# An antibody Fv against the DNA mismatch repair protein MutT

Target, MutT from Thermodesulfobacteriota (possibly a single domain): MEFHYLARGITYVNGQILLARQRGAINTFLPVGHIRNGESAEAALAREIEEEIGNKVIVKRFIGAVESTWKENELENHEINLVFEFTMPDIDWTTPPCSNENHLEFILAEPTELKKYNLQPYPLVKCIMNWKDNYNCFWGSTINQYT

Starting Fv: VH: EVQLVQSGAEVKKPGASVKVSCKASGYTFTSHQIYWVRQAPGQGLEWIGEIYINFNVKNFNEKFKSRATLTVDTSTSTAYLELSSLRSEDTAVYYCARENNPHYWGQGTLVTVSS VL: DIQMTQSPSSLSASVGDRVTITCKASQNVDNALAWFQQKPGKAPKGLIYSASTLASGVPSRFSGSGSGTDFTLTISSLQPEDFATYYCQQDLGAADTFGQGTKVEIK

The site combines a helical surface bearing K115, Y122, K126, M129 and N130 with nearby loops and a stretch running from T142 to Q145. Binder residues are labelled VH or VL and numbered sequentially along each chain; unlabelled residues belong to the target. Every structure here, and every gain, loss or tie, is calculated rather than measured.

## The heavy-chain loops around M129 and N130

The first candidate, VH N54K in CDR-H2, is a far poorer predicted binder than the starting design. The asparagine hydrogen-bonds to the backbone of N130 and rests against K132, whereas the lysine variant cannot be placed reliably on the target. A long, positive side chain probably suits neither the short hydrogen bond nor the neighbouring lysine.

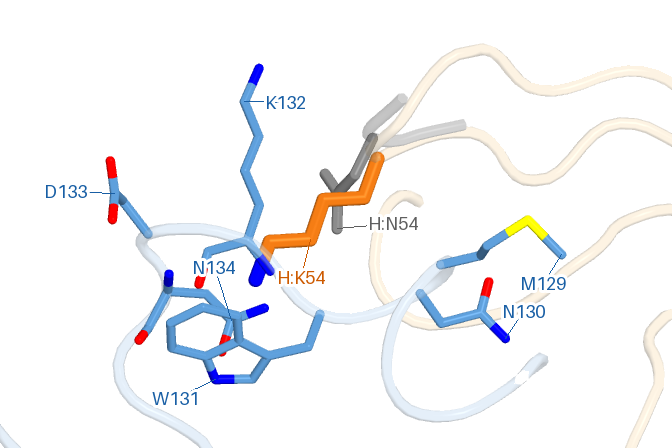
VH N54K laid onto the earlier pose near N130 and K132, with the old side chain gray, the new one orange and target residues blue. Only one of the repeated predictions is pictured each time, with dashes for its possible hydrogen bonds; only those that persist from model to model count as bonds in the text.

VH Q33N + VH V57A comes out ahead in the prediction and becomes the best design so far. In CDR-H1, the shorter amide keeps glutamine's backbone and side-chain hydrogen bonds to N130. In CDR-H2, valine lay against P111, T112 and M129, while alanine only grazes the latter two. No contact is gained at either position, so the improvement has no obvious explanation and cannot be assigned to one mutation.

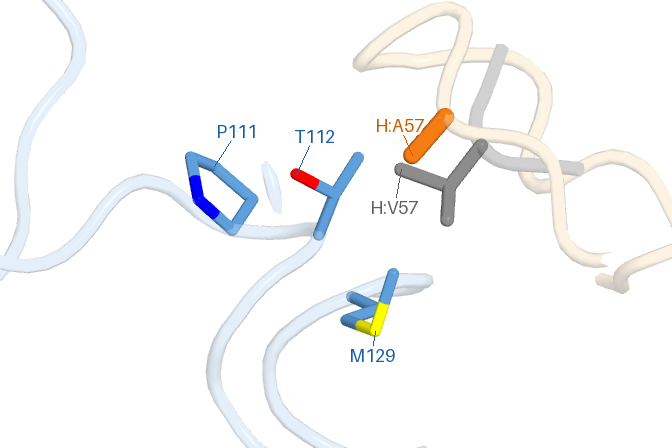
VH V57A beside P111, T112 and M129.

With VH Y52L, also in CDR-H2, the Fv is predicted to bind much more weakly. Tyrosine lies across K126, M129 and N130, and replacing it leaves no dependable model of the complex. Leucine is hydrophobic, but presumably cannot cover the surface that a broad, flat ring does.

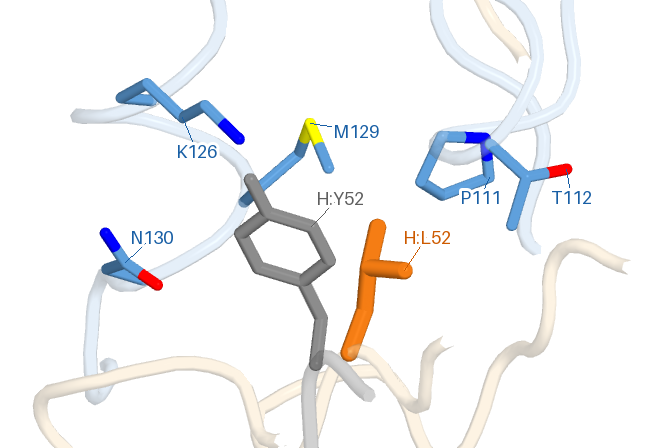
VH Y52L with K126, M129 and N130.

VH A57L + VL A51T is expected to hurt badly. Both alanines sit at the margin, the first brushing T112 and M129 and the second, in CDR-L2, brushing N144. With the larger side chains, the binding arrangement becomes uncertain. Crowding is plausible at either position, though valine was accommodated at VH 57.

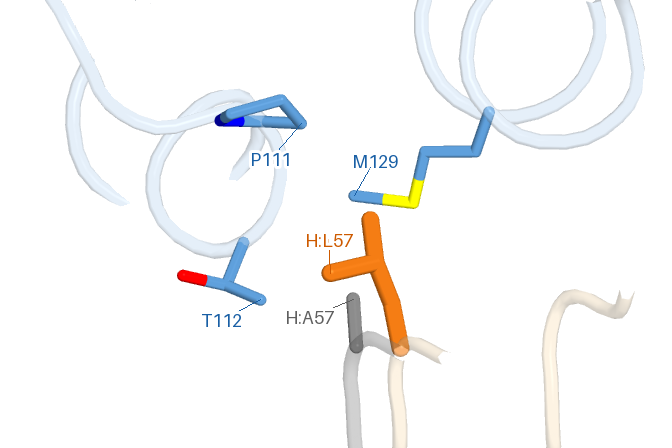
VH A57L near P111, T112 and M129.

The candidate VH N54E + VH E99F falls far behind in the prediction, with no trustworthy pose. It replaces the amide that bonds to the N130 backbone and removes the salt bridge from CDR-H3 to K126. Glutamate might seem a match for K132, but it cannot donate a hydrogen bond as asparagine can, and phenylalanine offers K126 no charge. Either loss could be responsible.

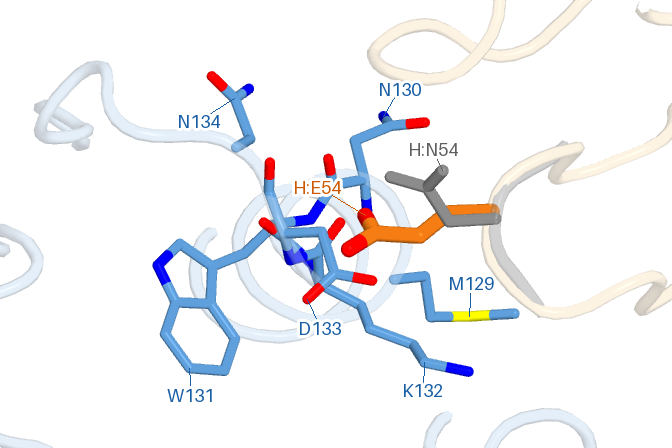
VH N54E laid onto the earlier pose, with N130, W131 and K132.

## The light-chain loops from Y122 to Q145

VL D30Y + VL N31L, both in CDR-L1, leaves predicted binding about level with the best design so far and is not kept. The new tyrosine retains aspartate's contact with Y122 and also reaches Q120. Leucine leans on T142 and N144 but gives up asparagine's hydrogen bonds to Y122, N144 and the T142 backbone. Nearby, VL S52 loses its hold on N144 and Q145, and VL G66 its bond to N144. Added nonpolar contact may roughly offset the lost polar bonds.

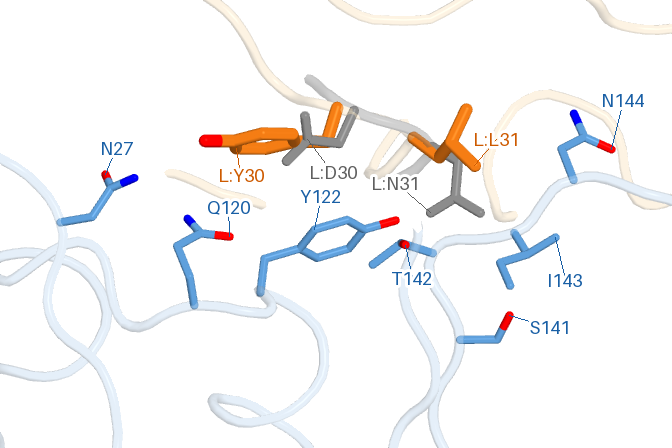
VL D30Y + VL N31L among Q120, Y122, T142 and N144.

VL N31T + VL T53S gives a better predicted binder, and both mutations are carried forward. Threonine preserves the hydrogen bonds to Y122 and the T142 backbone, as well as close contact with T142, while dropping the bond to N144. In CDR-L2, VL T53 only skimmed Q145, and serine makes no lasting contact. A compact, branched side chain may hold the CDR-L1 bonds more steadily, but the contacts do not explain the gain or show which mutation provides it.

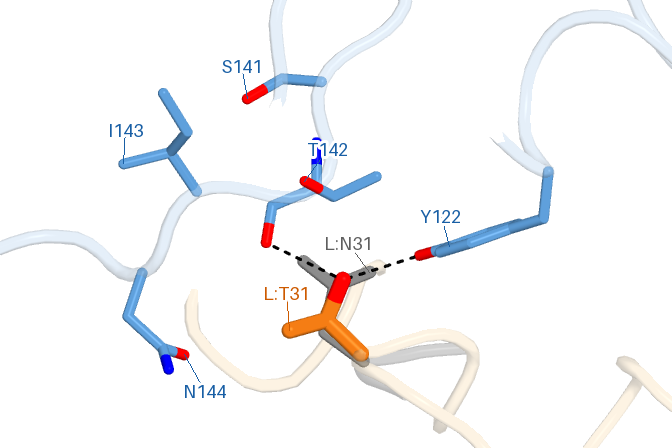
VL N31T with Y122, T142 and N144.

For VL S52D + VL D91L, the prediction is weaker binding. In CDR-L2, serine touches N144 and Q145 and hydrogen-bonds to the Q145 backbone; aspartate keeps only the N144 contact. In CDR-L3, leucine abandons the salt bridge to K126 and hardly reaches that lysine or K115. VL D96 now pairs with K126 and VH E99 settles against it, evidently without making up for the combined losses.

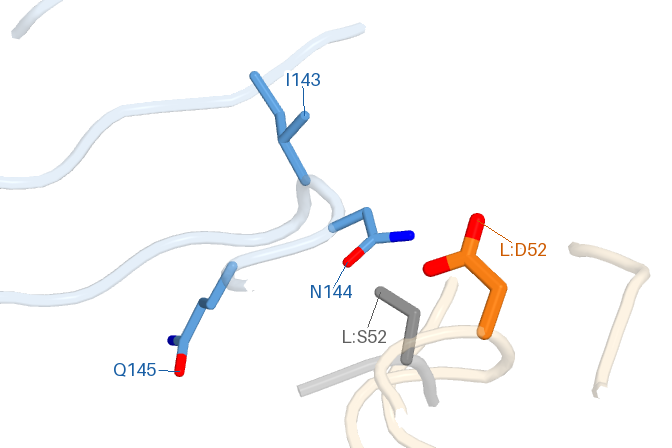
VL S52D beside N144 and Q145.

VL L92Y, in CDR-L3, is predicted to bind more tightly and joins the best design so far. Leucine simply lay against Y122. Tyrosine keeps that contact and adds hydrogen bonds to N118 and Q120. This single mutation suggests that the spot suits a ring with a polar tip, able to meet both the aromatic neighbour and the loop amides.

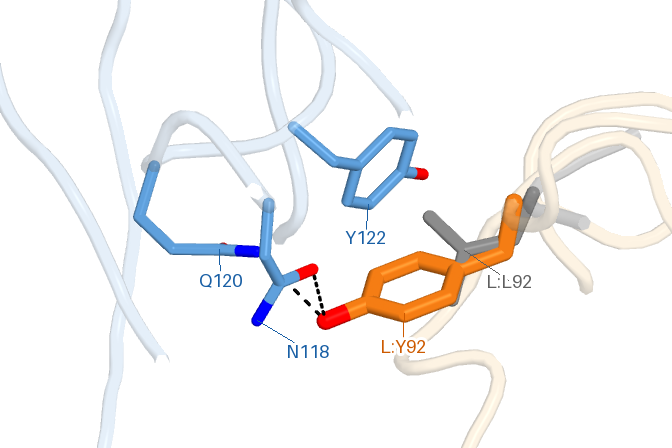
VL L92Y with N118, Q120 and Y122.

## CDR-H2 and CDR-L3 along the helical surface

VH F55E is a much poorer predicted binder. Phenylalanine nestles among Y12, P111 and M129, and the glutamate variant finds no convincing position on the target. The likely cost is twofold: hydrophobic contact disappears, and a charge faces a largely nonpolar patch.

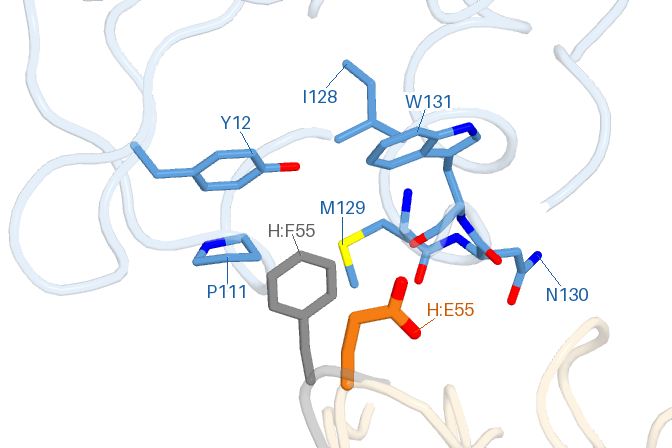
VH F55E laid onto the earlier pose, with Y12, P111 and M129.

The prediction puts VH Y52T + VH N54A far behind. The ring spanning K126, M129 and N130 is gone, as is the amide that touches K132 and now bonds to the backbones of both N130 and W131. The resulting complex is too uncertain to describe. Both replacements are probably too small to supply these contacts, although their effects cannot be separated.

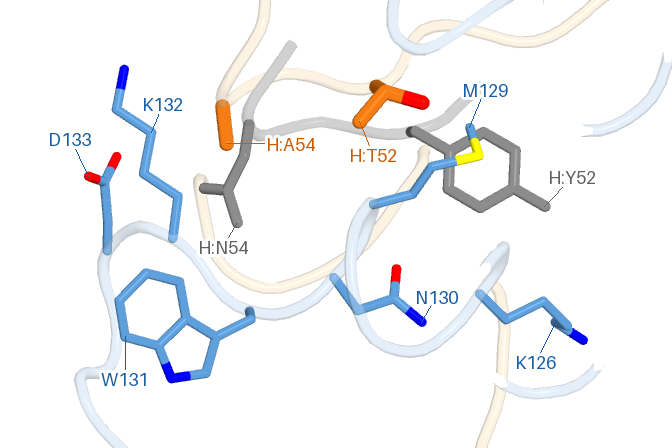
VH Y52T + VH N54A near K126, M129, N130, W131 and K132.

VH Y52I is expected to hurt severely. Tyrosine's contacts with K126, M129 and N130 again give way to an unresolved pose. Isoleucine fares like leucine, which suggests that hydrophobicity alone is insufficient here.

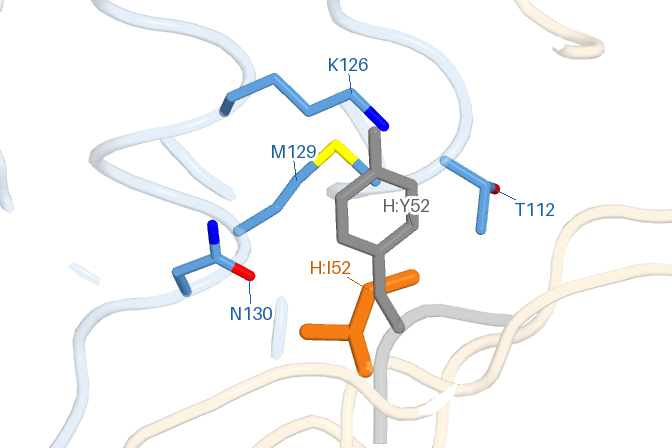
VH Y52I beside K126, M129 and N130.

With VL D91N + VL Y92W, binding is predicted to be far weaker. Asparagine resembles aspartate in shape but has no charge; the salt bridge to K126 and the backbone hydrogen bond to K115 both vanish, leaving only glancing contact. Tryptophan still lies against Y122 but lacks tyrosine's hydroxyl and makes no bonds to N118 or Q120. Polar contacts seem to matter in this loop, though neither mutation can be blamed alone.

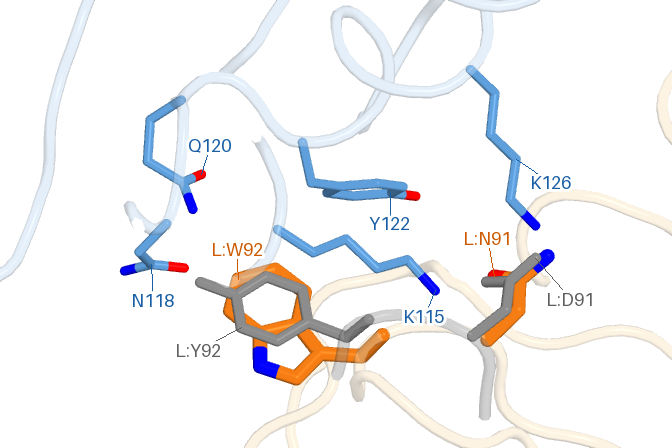
VL D91N + VL Y92W with K115, N118, Q120, Y122 and K126.

VH Y52H comes out far behind in the prediction. Histidine offers a flat ring in place of tyrosine's, yet no reliable fit against K126, M129 and N130 emerges. Together with the other replacements, this points to a need for tyrosine's size and reach as well as its shape.

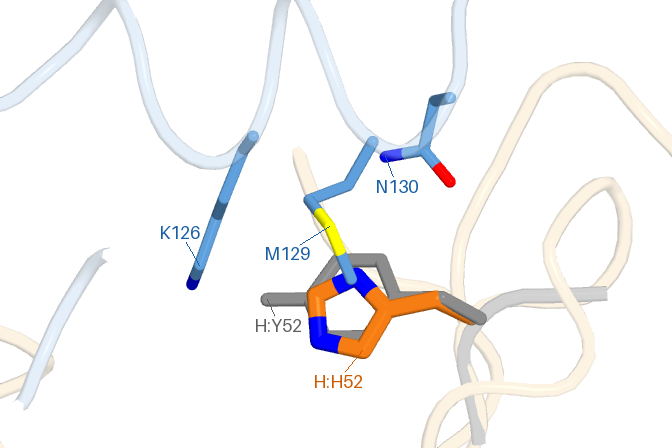
VH Y52H laid onto the earlier pose, with K126, M129 and N130.

## The interface as a whole

The best design overall carries VH Q33N + VH V57A + VL N31T + VL T53S + VL L92Y. It is a far better predicted binder than the starting Fv, and its interface is modelled with confidence.

Final Fv: VH: EVQLVQSGAEVKKPGASVKVSCKASGYTFTSHNIYWVRQAPGQGLEWIGEIYINFNAKNFNEKFKSRATLTVDTSTSTAYLELSSLRSEDTAVYYCARENNPHYWGQGTLVTVSS VL: DIQMTQSPSSLSASVGDRVTITCKASQNVDTALAWFQQKPGKAPKGLIYSASSLASGVPSRFSGSGSGTDFTLTISSLQPEDFATYYCQQDYGAADTFGQGTKVEIK

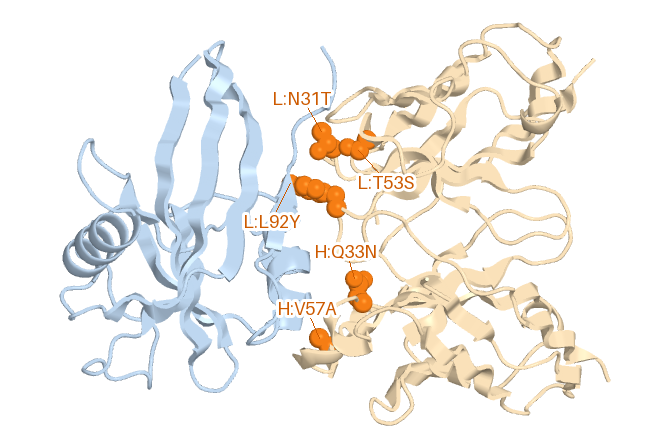
The final complex, with the target pale blue, the binder pale orange and side chains that differ from the start as orange spheres.

On the heavy chain, the predictions favor a large aromatic pair around M129: tyrosine at VH 52 and phenylalanine at VH 55. Short amides at VH 33 and VH 54 supply hydrogen bonds to N130 and the adjoining backbone, while alanine suffices at VH 57. VH T28, VH T30 and VH S31 also meet Y135 in the final model, though none was varied.

The target's lysines are matched by acids, with VH E99 and VL D91 at K126 and VL D96 at K115. Around Y122, the favored residues combine close contact with a hydroxyl: threonine at VL 31 and tyrosine at VL 92, the latter reaching N118 and Q120. Serine at VL 52 links to N144 and Q145.

The predictions argue most directly against smaller side chains at VH 52, lysine at VH 54 and glutamate at VH 55. Paired mutations add more tentative warnings against removing the acids facing K126, giving up the hydroxyls at VL 52 and VL 92, and enlarging VH 57 and VL 51 together.